# Mutational analysis of an antibody Fv modelled against the IntB core-binding domain

The target was the core-binding domain of the putative *Escherichia coli* protein IntB: RTFKEVAIEWHGTNKKWSEDHAHRVLKSLEDNLFAALGERNIAELKTRDLLAPIKAVEMSGRLEVAARLQQRTTAIMRYAV

The starting Fv comprised these heavy and light variable domains: VH: EVKLHQSGAELVNPGASVKISCKAPGYWFTAFFIEWVKQRPGHGLEWIGEILPAVGLTNYNEKFKDKATFTADTSSNTAYMQLSSLTSDDSAVYYCAKRMNGYWGQGTTVTVSS VL: DIELTQSPSSMYASLGERVTITCKASQDIDDNLNWFQQKPGKSPKTLIYHADKLADGVPSRFSGSGSGQDYSLIISSLEFEDMGIYYCLQFDDLPFTFGGGTKLELK

A model of the two together, with the target as the first chain:
């Protein structure tokens, strides 16, 4: 299973979110994570692979976005187990 | 202000099958669960199940597992529900909805002739 | 399956009256409950999501409350356009289930 497939499943299970929040979460994952991680086999991803795109966001000065991405990446990986 | 568009009414013979479509405008259609709901007079609303089109994940209400089959065409942003082996009990209005807290389709009336 | 019992099954109310509709779940559903309004010949419309959150475009006279097993939909001052059938839905556990509905008619 790819990271993108698992992330989309995880996102879909969060049915308590408003429509707008759900859209913003998914857009953030697409814009910041899927180019680097989306097609990767989730079982083969290492901690440094997960952190690389998040650090790129952090280095761009978007610290709050990077913090949220780290929290969501952790939730996605926990969902995958 | 209906955001989902369903296919038109169907009049069908007992034992036949029918396929209802649900099309959503928008880039993100395939990444959200599409929910299917049945409504008969005197029976209220019943959840049939759901599909997450981007990954093909389906969850069926056990009551409808042998009745309904969900598919989707991600290139056309369309989800489908096929109802098989139709009986008079399948005569109802069928709805699709996005995420159960989003917008609902306009409904598709299925009438099984007796 | 989680059963939702709505009360009352039908009622009459006057314009300007405060209306309360209840939904009792057979187990704790952790605020995973939505409220819908359905007018004759129309599809359901989401009013309240996640027990107490007002959906976009819904008038502020609608509110939701409750926790655990006991939930309420409140219309603070009834208007003519509020006539219809109201349903609760739980999404805590599969299969998702609806209440039996509450028909609201003008007195």
């Amino acid at each position: 299973r790819t990271f993108k497939e698992v992330a989309i499943e995880w996102h879909g299970t969060n049915k308590k979110w408003s429509e707008d929040h759900a859209h913003r979460v998914l857009k953030s994952l697409e814009d910041n994570l899927f180019a680097a991680l989306g097609e990767r086999n989730i079982a083969e991803l290492k901690t440094r692979d997960l952190l690389a795109p998040i650090k790129a966001v952090e280095m761009s000065g978007r610290l709050e976005v990077a913090a949220r991405l780290q929290q969501r990446t952790t939730a996605i990986m926990r969902y995958a187990v | 202000e209906v955001k989902l568009h369903q296919s038109g009414a169907e009049l069908v013979n007992p034992g036949a099958s029918v396929k209802i479509s649900c099309k959503a405008p928008g880039y993100w259609f395939t990444a959200f669960f599409i929910e299917w709901v049945k409504q008969r007079p005197g029976h209220g609303l019943e959840w049939i199940g759901e599909i997450l089109p981007a990954v093909g994940l389906t969850n069926y209400n056990e009551k409808f597992k042998d009745k309904a089959t969900f598919t989707a065409d991600t290139s056309s942003n369309t989800a489908y529900m096929q109802l098989s082996s139709l009986t008079s009990d399948d005569s109802a209005v069928y709805y699709c909805a996005k995420r159960m807290n989003g917008y609902w389709g306009q409904g598709t009336t299925v009438t099984v002739s007796s | 399956d989680i059963e939702l019992t709505q009360s009352p099954s039908s009622m009459y109310a006057s314009l300007g009256e405060r209306v309360t509709i209840t939904c009792k779940a057979s187990q704790d559903i952790d605020d995973n409950l939505n409220w819908f309004q359905q007018k004759p010949g129309k599809s359901p419309k989401t009013l309240i999501y996640h027990a107490d959150k007002l959906a976009d475009g819904v008038p502020s006279r609608f509110s939701g409350s409750g926790s655990g097993q006991d939930y309420s939909l409140i219309i603070s001052s009834l208007e003519f356009e509020d006539m219809g059938i109201y349903y609760c839905l739980q999404f805590d556990d599969l299969p998702f289930t609806f209440g039996g509905g509450t028909k609201l008619e003008l007195k």

The site was a target loop, Asn14 to Ser18, and its flanking helices. The first helix presented Ile8, Glu9 and Gly12, the loop Lys15 and Lys16, and the second helix Glu19, His23, Leu26 and Glu30. Antibody residues are labelled heavy or light and numbered sequentially along each chain. All structures and effects on binding described here were computed, and none was measured in a laboratory.

## 1. Heavy 28 and 99

The first variant changed heavy tryptophan 28 to tyrosine and heavy arginine 99 to phenylalanine. The tryptophan, in CDR-H1, had rested against target His23, Leu26, Lys27 and Glu30, while the arginine, in CDR-H3, had hydrogen-bonded to the backbone of target Asn14 and Trp17. A large loss was predicted, and the starting sequence remained the working design. No reliable binding orientation emerged, possibly because a phenylalanine side chain cannot donate hydrogen bonds.

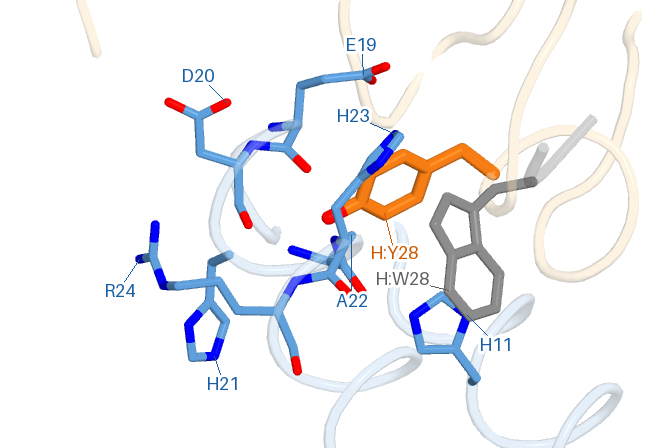
Heavy tryptophan 28 (gray) to tyrosine (orange), overlaid on the earlier pose, with target His11 and Glu19 through Arg24 in blue. Dashes in these pictures mark polar contacts in a single prediction; the text follows the consensus of the predictions, so the two can differ.

## 2. Heavy 32 and 57

Heavy phenylalanine 32, which touched target His11, Ala22, His23 and Leu26, was mutated to tyrosine, and heavy leucine 57, beside target Glu9 in CDR-H2, to lysine. The pair was predicted to stabilize the complex and entered the working design. The tyrosine stayed against target His11 and Leu26 and hydrogen-bonded to the His23 backbone, while the lysine formed a salt bridge with target Glu9. Either added polar interaction could have explained the gain.

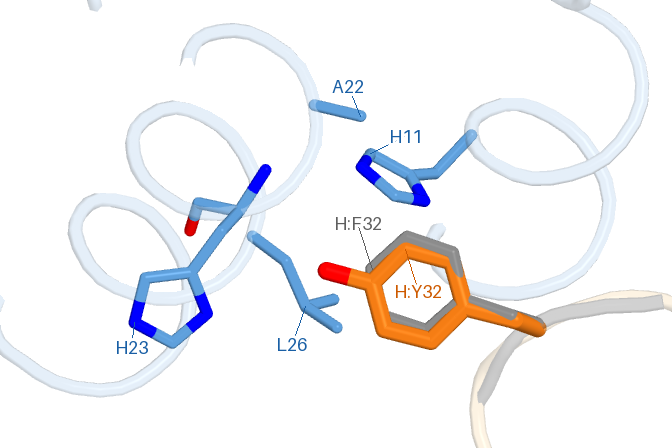
Heavy phenylalanine 32 to tyrosine, with target His11, Ala22, His23 and Leu26.

## 3. Heavy 32 and 102

Heavy tyrosine 32 to leucine, at the contact with target His11, His23 and Leu26, was combined with heavy glycine 102 to glutamate, where CDR-H3 grazed target Glu19. The variant was predicted to be damaging and was set aside. Leucine only brushed target His11 and Glu19. The glutamate hydrogen-bonded to the backbone of target Glu19 but brought like charges together, so poorer packing and repulsion were both plausible causes.

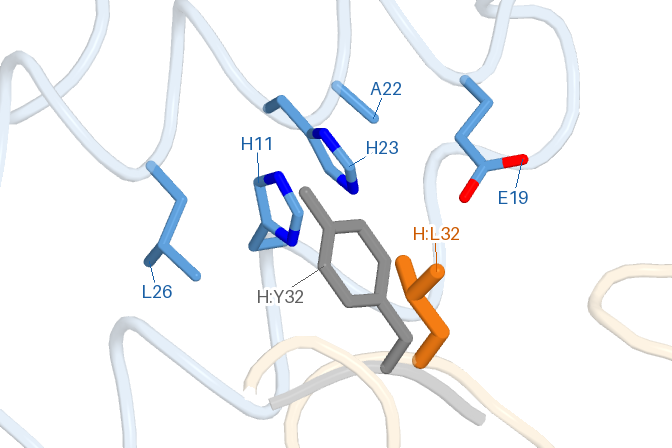
Heavy tyrosine 32 to leucine, with target His11, Glu19, Ala22, His23 and Leu26.

## 4. Heavy 102 and light 50

Heavy glycine 102, near target Glu19, was changed to lysine, and light histidine 50, a CDR-L2 contact of target Lys16, to glutamine. A predicted loss left the working design unchanged. Each new side chain lay against the same neighbor, and light Asp30 and Asn32 engaged target Lys16. However, heavy Asn101 lost its hydrogen bond to the target Lys15 backbone and light Tyr49 left target Trp17, suggesting a poorer fit around the loop.

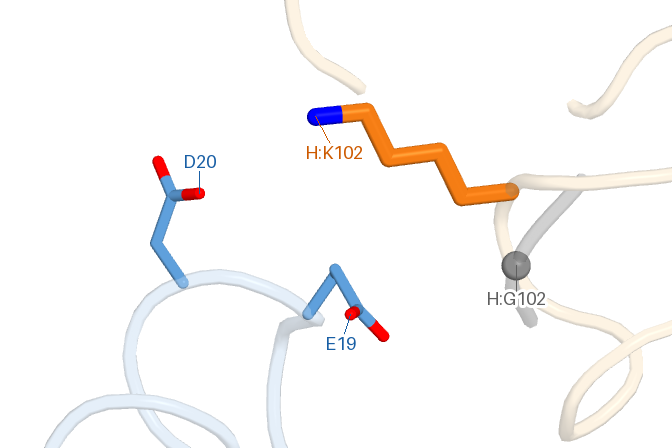
Heavy glycine 102 to lysine, with target Glu19 and Asp20.

## 5. Heavy 28 and 98

This variant paired heavy tryptophan 28 to phenylalanine with heavy lysine 98 to arginine. The tryptophan had covered the second helix, and the lysine had formed a salt bridge with target Glu19. The combination was predicted to destabilize the complex and was not kept. Arginine preserved the bridge, and heavy Arg99 joined it. The smaller ring reached target His23 and Leu26 but no longer Lys27 or Glu30, although neither mutation's share of the loss could be established.

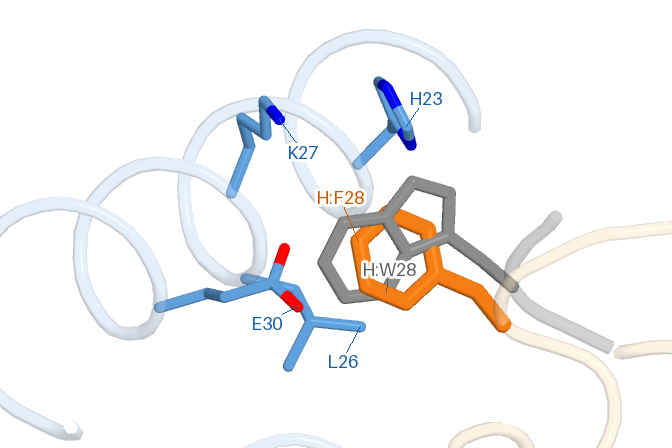
Heavy tryptophan 28 to phenylalanine, with target His23, Leu26, Lys27 and Glu30.

## 6. Heavy 33 and 101

Heavy phenylalanine 33, lying over target Gly12, was mutated to glutamine, and heavy asparagine 101, hydrogen-bonded to the backbone of target Lys15 and Trp17, to phenylalanine. The predicted loss was large, and the variant was discarded. The antibody could not be placed with confidence. Uncovering the glycine or removing a polar partner from the loop might each have been responsible.

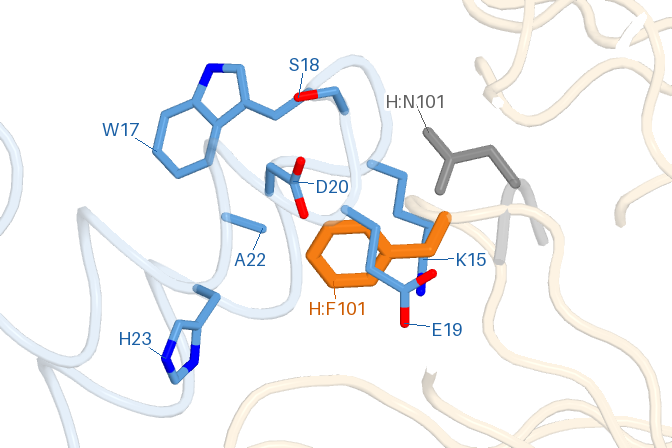
Heavy asparagine 101 to phenylalanine, overlaid on the earlier pose, with target residues including Lys15, Trp17 and Glu19.

## 7. Heavy 99

Heavy arginine 99 to glycine removed the side chain that bonded to the backbone of target Asn14 and Trp17. Alone, this mutation was predicted to be severely damaging, and it was dropped. No dependable pose was found. The arginine probably anchored CDR-H3 to the target loop, although the flexibility of glycine may have added to the cost.

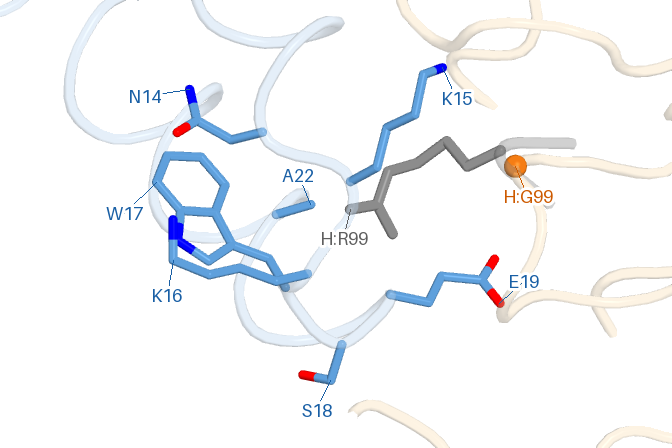
Heavy arginine 99 to glycine, with target Asn14 through Glu19 and Ala22.

## 8. Heavy 32 and light 96

Heavy tyrosine 32, against target His11, His23 and Leu26, was changed to tryptophan, and light phenylalanine 96, a CDR-L3 contact of target Lys15, to isoleucine. The result was a predicted loss, so neither was retained. Isoleucine still touched target Lys15, and heavy Trp28 gained a hydrogen bond to target His23. The new tryptophan also met target His23 but lacked tyrosine's other contacts and backbone bond, perhaps because it was too bulky.

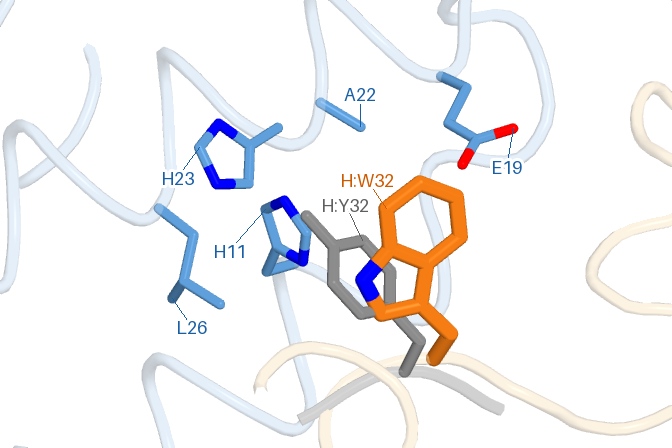
Heavy tyrosine 32 to tryptophan, with target His11, Glu19, Ala22, His23 and Leu26.

## 9. Heavy 52 and 99

Heavy leucine 52 to isoleucine altered a contact with target Ile8 and Glu9, while heavy arginine 99 to phenylalanine replaced a partner of the target loop backbone. The variant was predicted to destabilize the complex greatly and was rejected. Its pose was uncertain. Loss of the arginine seemed sufficient explanation, leaving the effect of isoleucine unknown.

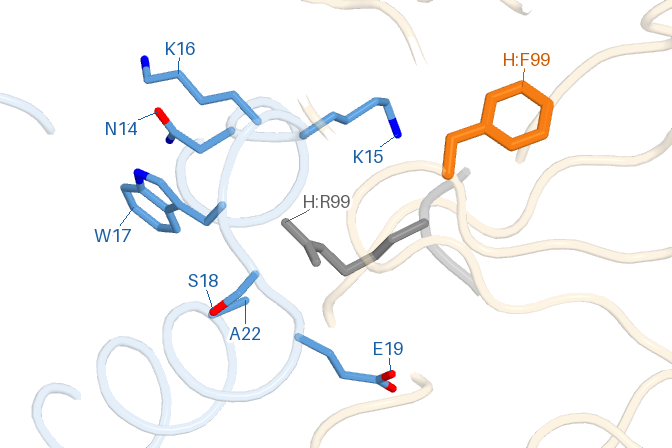
Heavy arginine 99 to phenylalanine, overlaid on the earlier pose, with target Asn14 through Glu19 and Ala22.

## 10. Heavy 57 and 102

Heavy lysine 57, salt-bridged to target Glu9, was mutated to isoleucine, and heavy glycine 102, at the edge of target Glu19, to valine. A large predicted loss ruled the pair out, and no trustworthy pose remained. Removing the charge may have mattered, but every replacement of this glycine had accompanied a loss, suggesting that CDR-H3 needed its small size or backbone freedom.

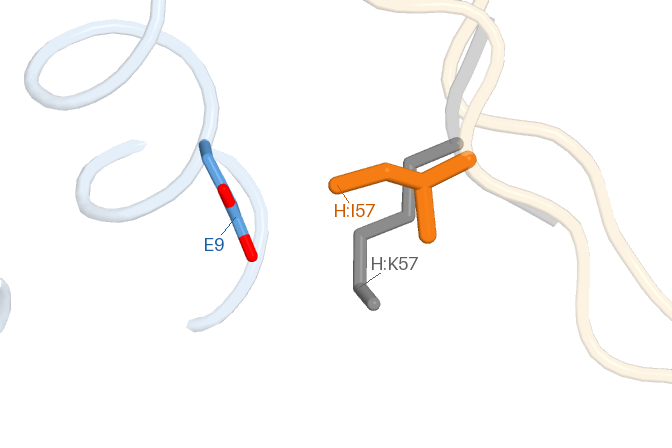
Heavy lysine 57 to isoleucine, with target Glu9.

## 11. Heavy 28 and light 55

Heavy tryptophan 28, spanning target His23, Leu26, Lys27 and Glu30, was changed to tyrosine, and light alanine 55, a CDR-L2 residue without a lasting contact, to lysine. This was predicted to be advantageous and became the working design. Tyrosine gave up target Lys27 but hydrogen-bonded to Glu30, and the lysine formed a salt bridge with target Glu19. Either pairing with an acidic residue could have helped. The result also pointed to the arginine mutation as the problem in variant 1.

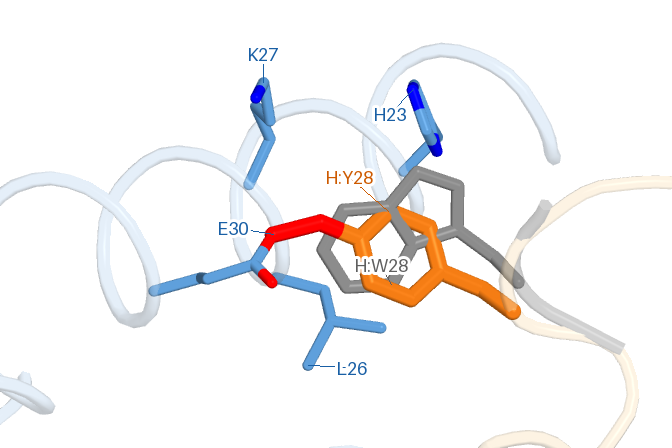
Heavy tryptophan 28 to tyrosine, with target His23, Leu26, Lys27 and Glu30.

## 12. Heavy 28

Heavy tyrosine 28 to alanine removed the ring that met target His23, Leu26 and Glu30. The mutation was predicted to be tolerated, with essentially no change, and the working design kept tyrosine. Alanine made no persistent contact. The ring therefore seemed dispensable, and the preceding gain may have come from light Lys55 or from removing the tryptophan.

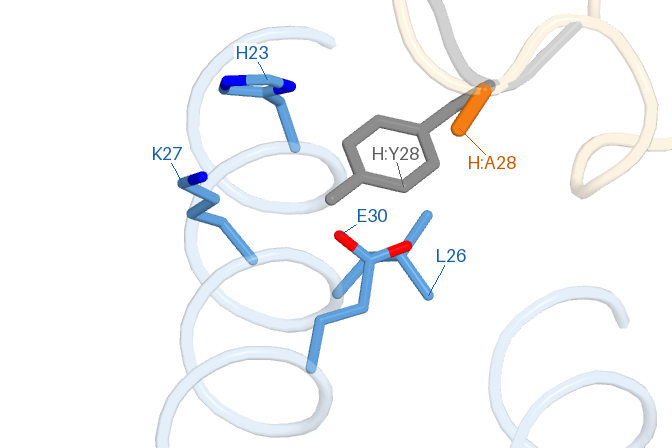
Heavy tyrosine 28 to alanine, with target His23, Leu26, Lys27 and Glu30.

## 13. Heavy 31

Heavy alanine 31, which only skimmed target Ile8, His11 and Leu26 from CDR-H1, was mutated to tyrosine. A gain was predicted, and the mutation was carried forward. The ring settled against target Ile8 and Leu26, bridging hydrophobic residues of the two helices. This apparently outweighed the loss of the hydrogen bond from heavy Tyr32 to the target His23 backbone.

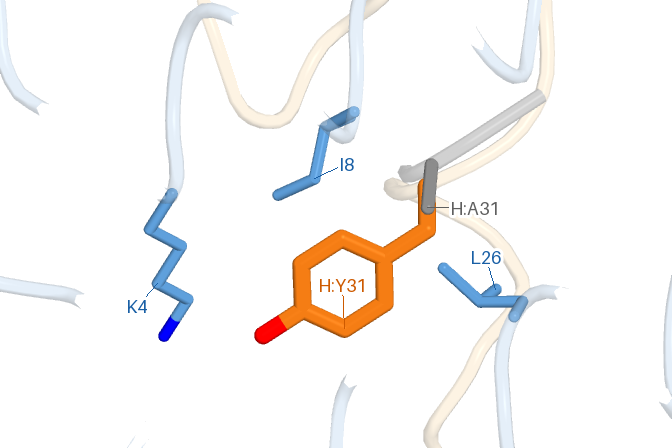
Heavy alanine 31 to tyrosine, with target Lys4, Ile8 and Leu26.

## 14. Heavy 28 and 99

Heavy tyrosine 28, against target His23, Leu26 and Glu30, was changed to arginine, and heavy arginine 99, bonded to the target Trp17 backbone, to phenylalanine. Predicted to be strongly damaging, the variant was abandoned. The antibody shifted, with the new arginine salt-bridging target Glu19 and Asp20 and heavy Tyr27 leaving target Glu30. Phenylalanine found no steady partner, again consistent with an anchoring role for heavy Arg99.

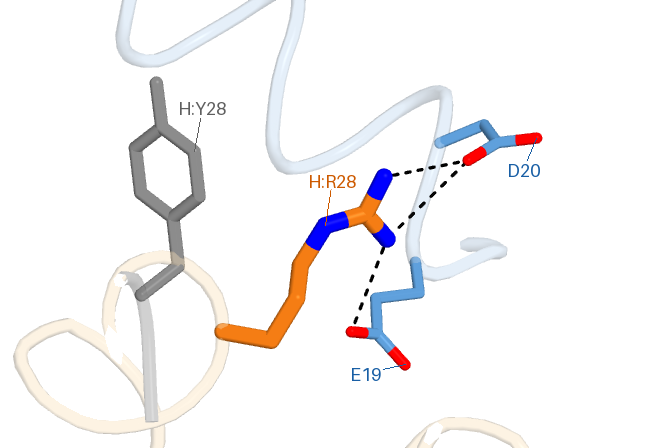
Heavy tyrosine 28 to arginine, with the earlier antibody overlaid on the new pose beside target Glu19 and Asp20.

## 15. Heavy 28 and 33

Heavy tyrosine 28 to phenylalanine removed the hydroxyl near target Glu30, and heavy phenylalanine 33 to leucine replaced the ring over target Gly12. The predicted loss was large, and neither was adopted. Phenylalanine still lay along the second helix, and leucine touched target Gly12. Heavy Tyr31 and Arg99 gained hydrogen bonds, but heavy Lys57 lost target Glu9 and light Lys55 lost target Glu19. Because heavy position 28 had tolerated alanine, the leucine was the likelier cause, though it was not tested alone.

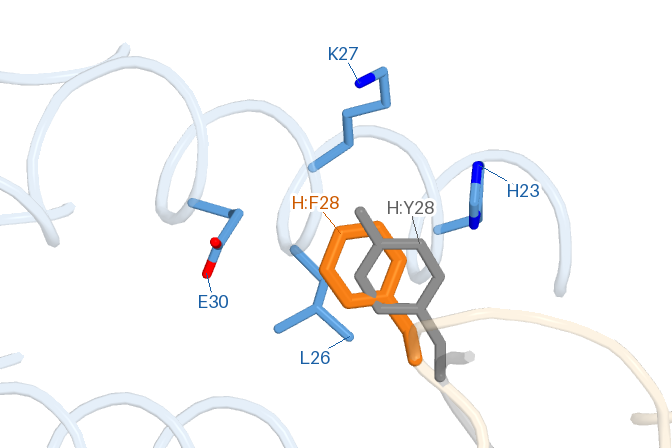
Heavy tyrosine 28 to phenylalanine, with target His23, Leu26, Lys27 and Glu30.

## 16. Light 93

Light aspartate 93, a CDR-L3 residue with no consistent target contact, was mutated to glutamate. The change was predicted to be neutral, and the working design stood. Glutamate likewise stayed clear of the target, so its extra length probably had nothing to act on.

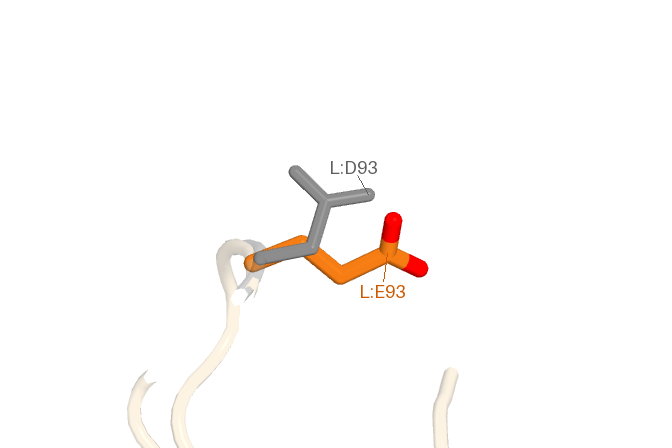
Light aspartate 93 to glutamate, with no target residue near enough to show.

## 17. Heavy 31 and light 55

Heavy tyrosine 31, against target Ile8 and Leu26, was changed to threonine, and light lysine 55, paired with target Glu19, to phenylalanine. Together they were predicted to destabilize the complex and were not kept. Threonine reached only target Leu26, and phenylalanine made no stable contact. Heavy Tyr32 recovered its bond to the target His23 backbone, which apparently did not offset the reduced packing and missing salt bridge.

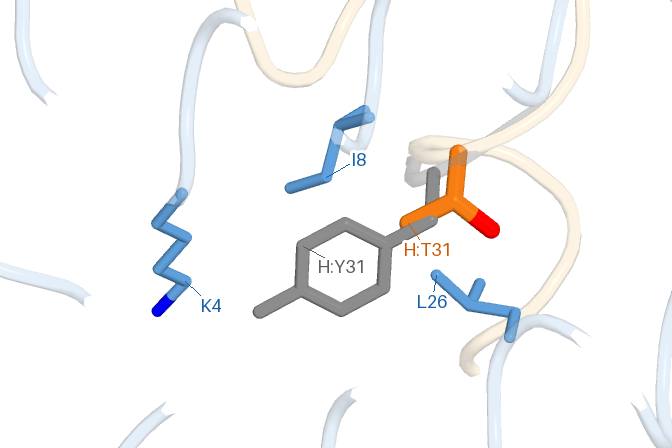
Heavy tyrosine 31 to threonine, with target Lys4, Ile8 and Leu26.

## 18. Heavy 50

Heavy glutamate 50, which formed a salt bridge from CDR-H2 to target Lys15, was mutated to glycine. A large loss was predicted, and glutamate was retained. Glycine did not engage the target, heavy Tyr27 left target Glu30, and heavy Tyr103 left target Glu19. New polar contacts from heavy Lys57 and Arg99 did not compensate, suggesting that the charge pair helped position the whole interface.

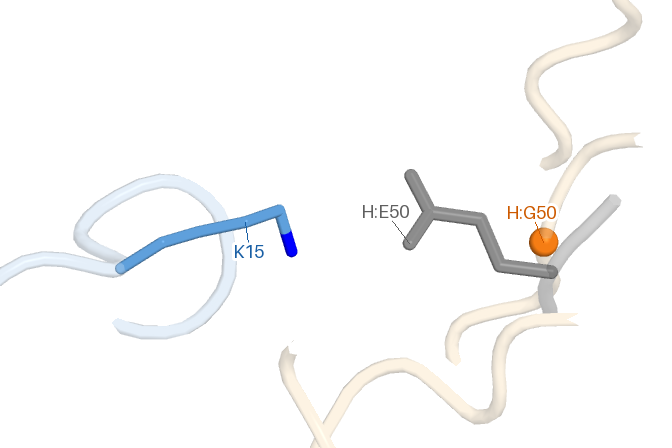
Heavy glutamate 50 to glycine, with target Lys15.

## The final design and the preferences of the site

The best design was variant 13, a large predicted gain over the start, carrying heavy Tyr28, Tyr31, Tyr32 and Lys57 and light Lys55: VH: EVKLHQSGAELVNPGASVKISCKAPGYYFTYYFIEWVKQRPGHGLEWIGEILPAVGKTNYNEKFKDKATFTADTSSNTAYMQLSSLTSDDSAVYYCAKRMNGYWGQGTTVTVSS VL: DIELTQSPSSMYASLGERVTITCKASQDIDDNLNWFQQKPGKSPKTLIYHADKLKDGVPSRFSGSGSGQDYSLIISSLEFEDMGIYYCLQFDDLPFTFGGGTKLELK

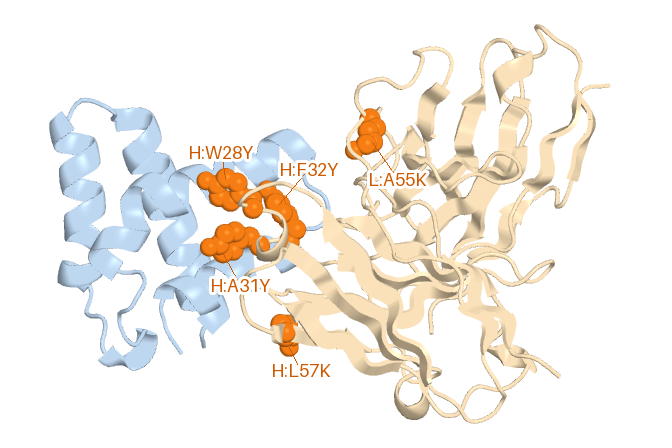
The final complex, with the target in pale blue, the antibody in pale orange and side chains differing from the start as orange spheres.

The predictions most clearly favored a polar grip on the target loop: arginine at heavy 99 for its backbone and glutamate at heavy 50 for target Lys15. Heavy Glu35 and Asn101 and light Phe91 and Phe96 surrounded the same loop. Across the helices, tyrosine was favored at heavy 31, where it reached target Ile8 and Leu26. Evidence from paired mutations also supported tyrosine at heavy 32, phenylalanine at heavy 33, and lysines at light 55 and heavy 57 facing target Glu19 and Glu9, although heavy Lys57 kept only a packing contact in the final model.

Heavy 28 tolerated alanine despite its extensive contacts, and light 93 accepted a conservative exchange. The predictions argued against removing either loop anchor and, less directly, against replacing heavy Gly102, placing leucine or tryptophan at heavy 32, or giving up the ring at heavy 33.